Tuning a minibinder against CcgAII

The target is the CcgAII protein of Enterobacteriaceae: MSDTVLDNNLRTQFNDISKRIMPMCGLIYELYQQRFSVEIDSVIDALPIAEREFALELARNEFDYLSLSERETQIQDFREDGLCSHGLDPDCCPCGCGM

The starting design is a helical minibinder of 71 residues: SPYLDGLKQYFKEKLEAYAKDYAKLRADMKDHRDAVRAAWKAASSDELKQQVKDMVFELNDLYNEIIAANQ

The two are predicted to dock like this:
């Protein structure tokens, strides 16, 4: 598969996933980023090994993808700052994290 | 309020137009997160914190209402 065809197919697929996830997250960026990135993990795991690095670079550079370990670090950094897993004060998070 | 009605129409148009590129919407969501953190940190009283919380929850409800209108 040519790099241009692979690139176009991946962009279409990633945009379709984003379109499905975005309405489900409220106005909460980190919730979107975390859910989107879980879906991207599944897509990448299903790709031929030769295509995976290209897909990861695209997802990172243009779609705000974070790997599992990067998401775990993000949540830990939030916790150290007194924030919920969505990067907000728990009492200010629309998900009800301060309940 | 005319301001909230304008914001609702703005988000509706953005969601309807986002066929292949949500990058601007993501940037707007990040800006919102940064503004909320800054406002919460600057709120020096329980009353001011409640105002920040009310605005955050109201904007979240507006976002969800717009999404339902596009189903």

The site on the target includes helical Ser18, Lys19, Met22 and Pro23, a loop carrying Gly26 and Leu27, nearby Tyr29 and Tyr32, the acidic Glu30, Glu62 and Asp64, and a loop from Gly87 to Pro94. The binder meets it with its second and third helices. Nothing here is measured in a lab: structures and outcomes alike are computed. Each trial makes one substitution in the current lead, initially the starting design.

The first trial is Arg26Met, in the binder's second helix, and the prediction is that it leaves binding unchanged. Arginine forms a salt bridge with target Asp64, hydrogen-bonds to the Glu62 backbone and rests on Tyr32 and Phe63. Methionine instead lies against target Met22, Tyr29 and Tyr32, so hydrophobic packing may offset the lost polar bonds.

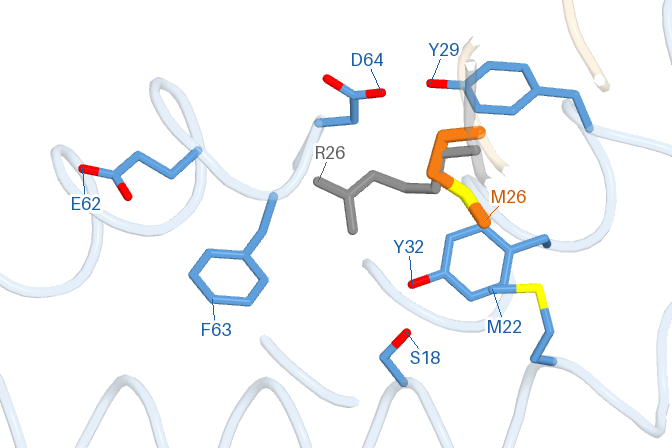
Arg26Met near target Tyr29, Tyr32 and Asp64, with the old side chain gray, the new one orange and target residues blue. In every panel, a dashed line is a polar contact in that particular model; some don't hold up in repeat predictions, and the text doesn't count them.

Against the target, Lys53His in the third helix makes for a binder of similar predicted strength. Both side chains only graze target Asp91 and Cys92, so the lysine's charge probably contributes little.

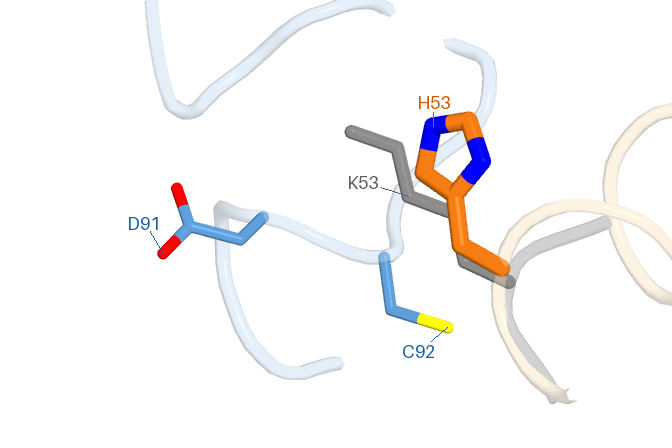
Lys53His near target Asp91 and Cys92.

Following Leu25Phe in the second helix, the modelled complex is about equally stable. Either side chain leans on target Met22, and the larger ring finds no additional partner.

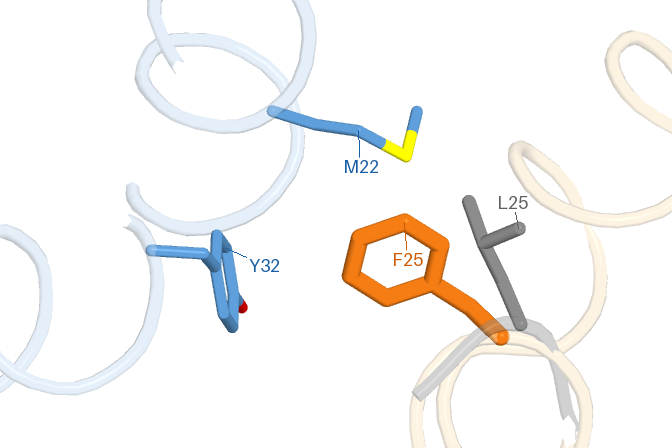
Leu25Phe with target Met22 and Tyr32.

Tyr22Pro, in the same helix, is expected to leave binding much as it is. Tyrosine covers target Ser18, Lys19 and Met22, whereas proline makes no lasting contact. Proline can also disrupt a helix, so the tolerance is surprising and suggests that this packing is dispensable.

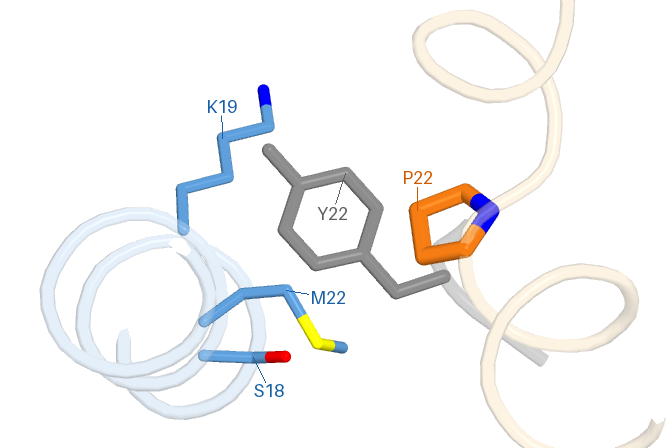
Tyr22Pro beside target Ser18, Lys19 and Met22.

Phe11Tyr, in the first helix, makes for an essentially unchanged binder in the prediction. Phenylalanine just brushes target Leu27, and tyrosine has no consistent partner, so there seems little to lose.

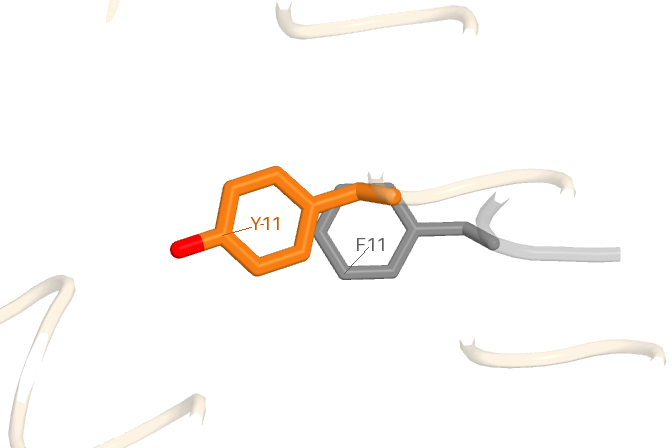
Phe11Tyr, with the old binder overlaid on the new pose and no target residue close enough to draw.

Following Val36Trp in the second helix, the complex is predicted to be far less stable. Valine sits against target Leu88. Tryptophan touches Leu27 as well, but binder Trp40 loses target Asp91 and binder Tyr22 loses target Ser18. The bulky ring probably crowds a space suited to valine.

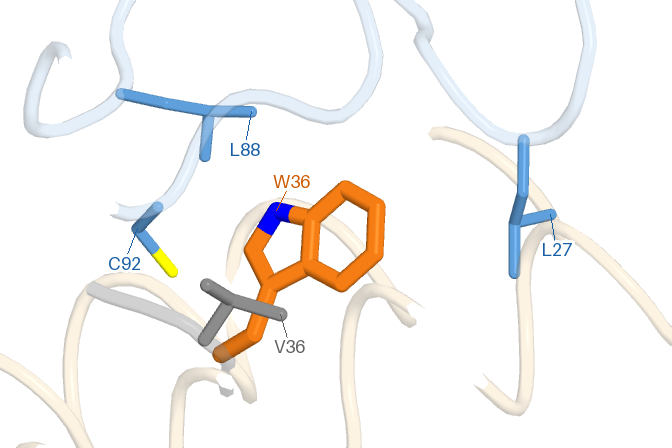
Val36Trp among target Leu27, Leu88 and Cys92.

Asp28Leu, also in the second helix, is predicted to strengthen binding. Neither residue has a steady hold on the target. Elsewhere, binder Leu15 gains contact with target Leu27, while binder Arg26 gives up target Phe63 and its Asp64 salt bridge and hydrogen-bonds to Ser18. These shifts do not clearly explain the gain, though leucine favors helices more than aspartate does and may steady the fold. This design becomes the current lead.

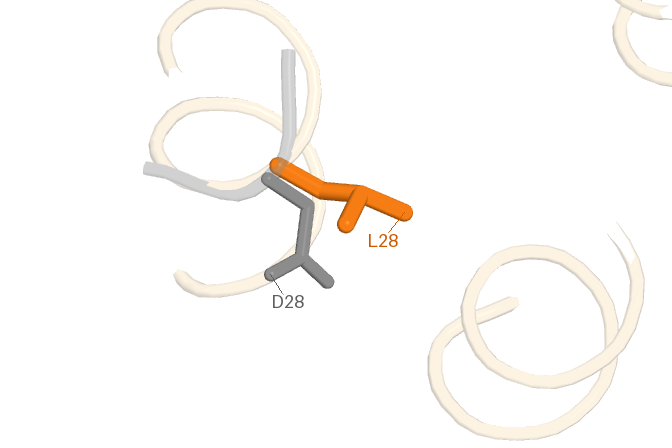
Asp28Leu, with no target residue close enough to draw.

Tried on this new background, Arg26Met again makes for a binder of about the same predicted strength. Methionine drops the hydrogen bond to target Ser18, keeps Met22 and Tyr32, and adds Tyr29. A long, flexible side chain seems to serve here with or without a charge.

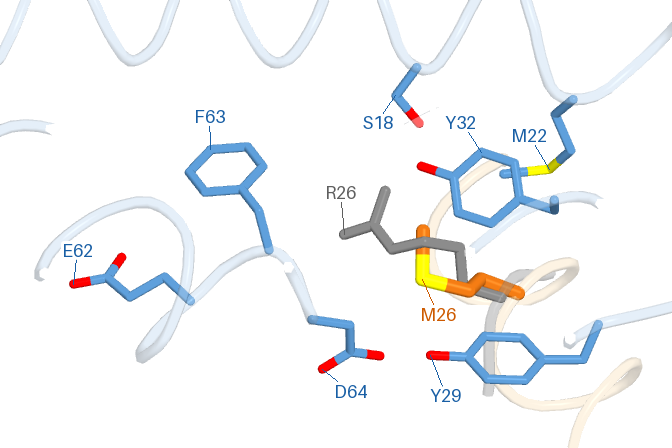
Arg26Met near target Ser18, Met22, Tyr29 and Tyr32.

With Trp40Tyr in the second helix, computed stability holds about level. Tryptophan hydrogen-bonds to target Asp89 and lies across Asp89, Asp91 and Cys92. Tyrosine lacks the bond and the Asp91 contact, and binder Arg37 loses a salt bridge to target Glu30. An aromatic face on Asp89 and Cys92 may be enough.

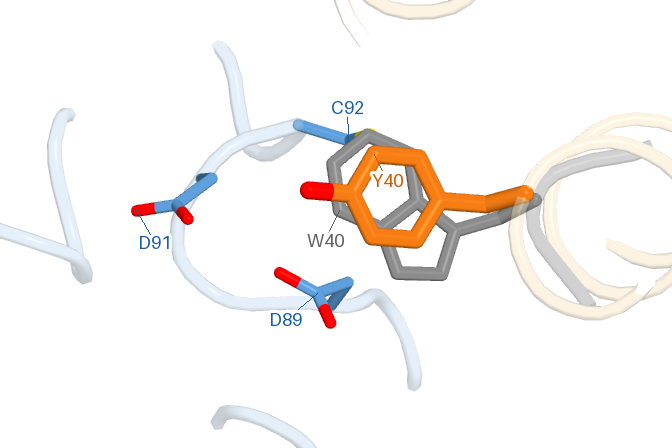
Trp40Tyr against target Asp89, Asp91 and Cys92.

The expectation for Arg33Lys, on the same helix, is unchanged binding. Lysine preserves the salt bridge to target Glu30 and also touches Tyr29. Either positive side chain appears to suit this acidic partner.

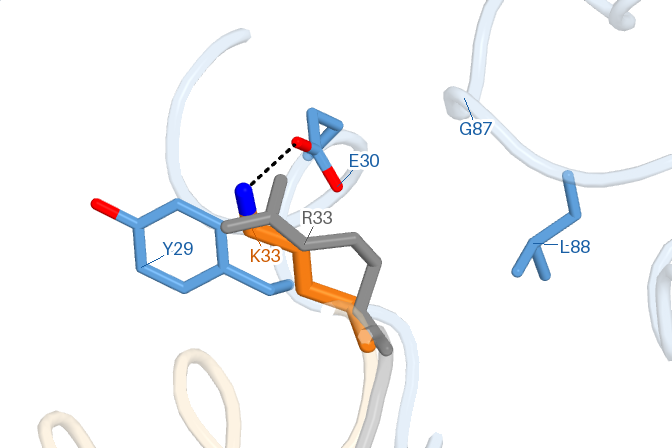
Arg33Lys beside target Tyr29 and Glu30.

Leu25Val makes for a binder predicted to match the current lead. Valine still reaches target Met22, while binder Arg26 moves from target Ser18 back to Asp64. Together with the phenylalanine result, this suggests that position 25 accepts hydrophobic side chains of varied size.

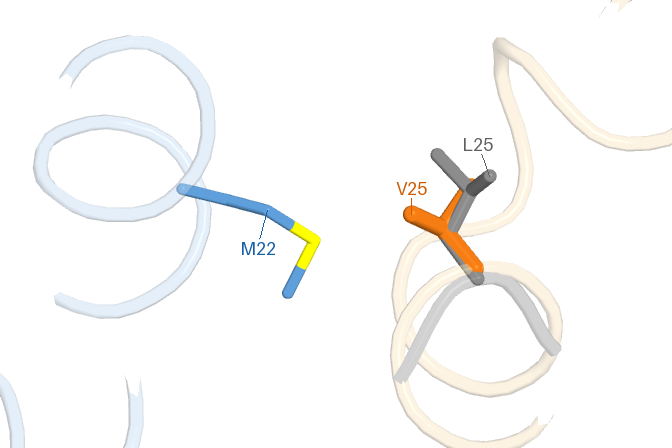
Leu25Val next to target Met22.

Following Tyr63Gly in the third helix, the complex is predicted to be more stable. Tyrosine hydrogen-bonds to the backbone of target Met22 and presses on Gly26 and Leu27, and glycine keeps none of this. Binder Tyr22 regains target Ser18, and binder Arg26 shifts onto target Tyr29 and Phe63. Removing the ring may let the helices settle more comfortably, although glycine usually destabilizes a helix. The substitution joins Asp28Leu in the current lead.

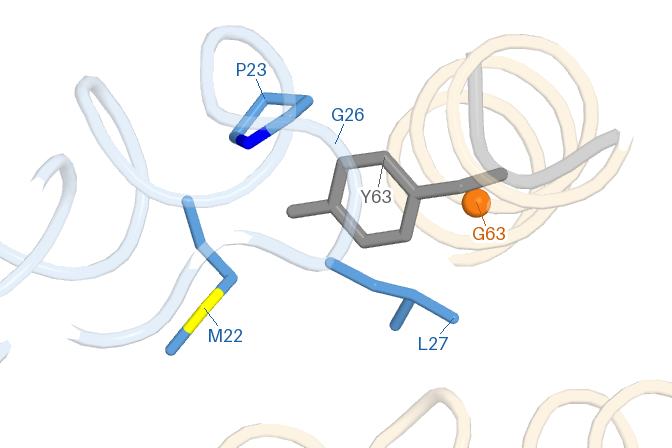
Tyr63Gly near target Met22, Gly26 and Leu27.

Asn64Leu, next along that helix, is expected to leave binding about the same. In the current lead, asparagine hydrogen-bonds to the backbone of target Cys25 and Gly26 and touches Pro23 and Met24. Leucine cannot make those bonds, but its packing against Met24 and Gly26 may compensate.

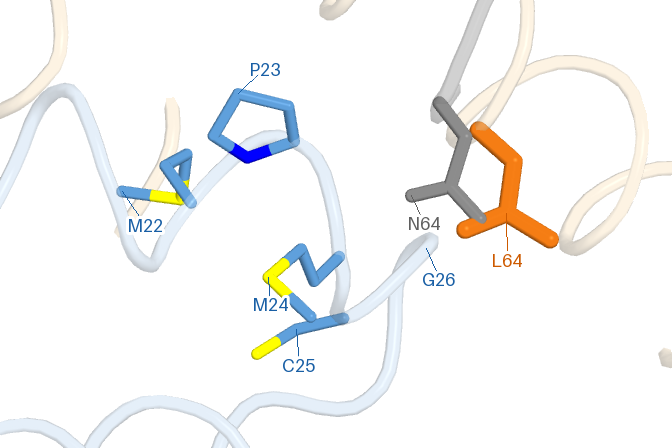
Asn64Leu along target Pro23, Met24, Cys25 and Gly26.

Against the target, Gln71Phe at the binder's C-terminal tip makes for a far worse predicted binder. Glutamine rests on target Lys19 and hydrogen-bonds to its backbone. Phenylalanine touches Lys19 and Pro23 without that bond, and binder Asn64 loses target Pro23 and Met24. The swap may remove a polar anchor, and the ring may also disturb the neighboring fit.

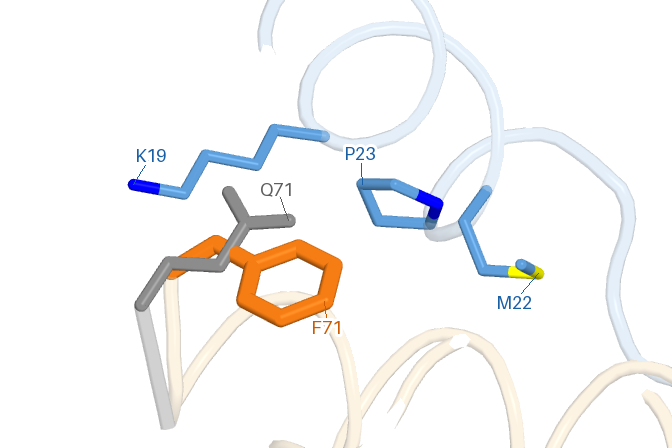
Gln71Phe by target Lys19 and Pro23.

After His32Leu in the second helix, the modelled complex is about as stable as before. Both residues sit on target Leu27, suggesting that this contact needs no polar ring.

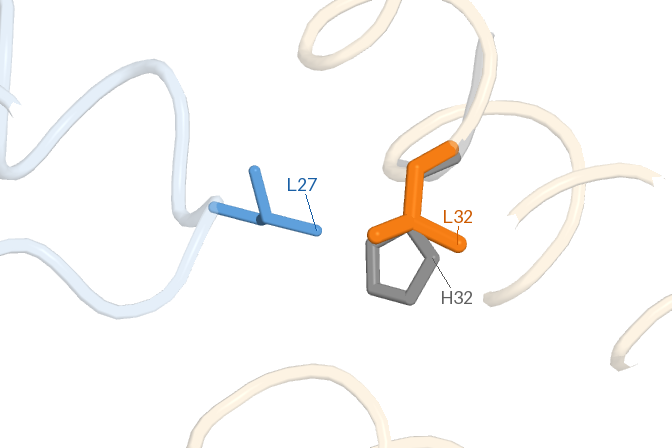
His32Leu against target Leu27.

Asn60Leu, in the third helix, is predicted to have little effect on binding. Asparagine hydrogen-bonds to the backbone of target Leu27 and touches Gly26, Ile28 and Pro94. Leucine retains only Gly26 and Pro94, so that bond appears expendable when a similarly sized side chain fills the space.

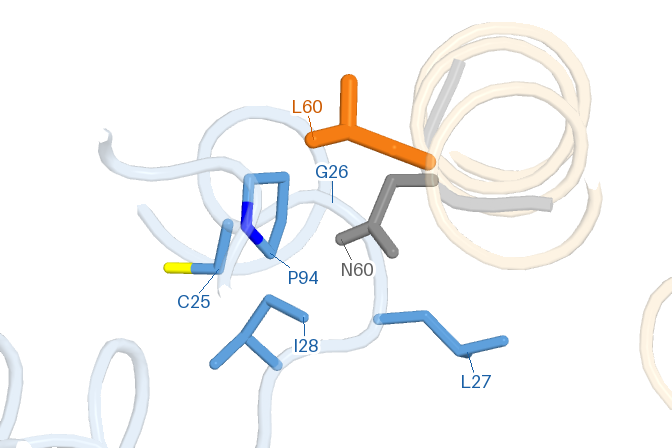
Asn60Leu among target Gly26, Leu27, Ile28 and Pro94.

Val36His makes for a worse binder in the prediction. Histidine still meets target Leu88, but binder Trp40 loses target Asp91, as it does with Val36Trp. That loss is tolerated in Trp40Tyr, so the likelier problem is that both rings fit poorly where the compact valine sits.

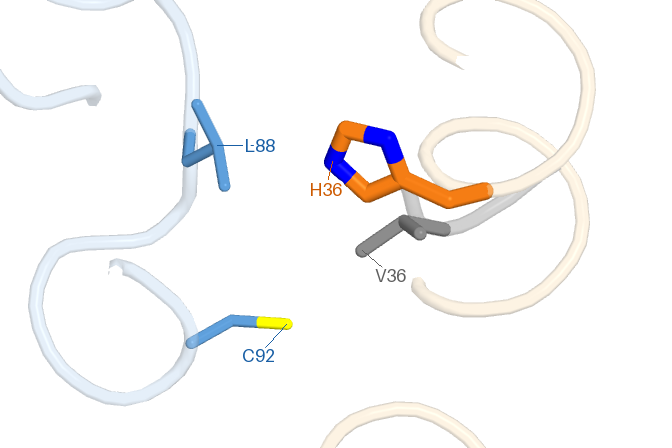
Val36His near target Leu88 and Cys92.

The best design overall carries Asp28Leu and Tyr63Gly. It is predicted to bind far better than the starting design, with a confidently modelled interface.

Its sequence is: SPYLDGLKQYFKEKLEAYAKDYAKLRALMKDHRDAVRAAWKAASSDELKQQVKDMVFELNDLGNEIIAANQ

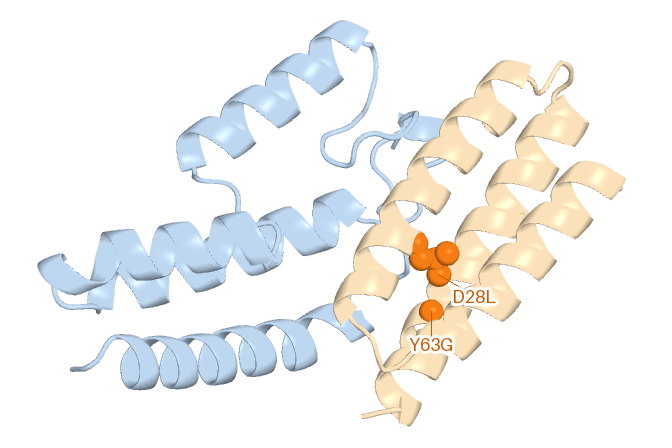
The final complex, with the target pale blue, the binder pale orange and the changed side chains as orange spheres.

For this target, the predictions favor a compact hydrophobic residue at binder position 36 against target Leu88, and glutamine at position 71 to bond with the target's Lys19 backbone. They also favor leucine over aspartate at binder position 28, away from the contact surface, and glycine over tyrosine at position 63, facing the target's Gly26 loop.

The remaining interface appears more forgiving. Binder position 26 takes arginine or methionine near target Tyr32, position 33 either arginine or lysine for target Glu30, and position 40 either tryptophan or tyrosine over target Asp89 and Cys92. Binder positions 32, 60 and 64 each accept leucine. Binder Met29, Lys30, Arg37, Val56, Phe57 and Ile67 also make contacts, but their requirements are untested. The substitutions to avoid, on these predictions, are rings at binder position 36 and phenylalanine at position 71, even where the larger side chain touches more of the target.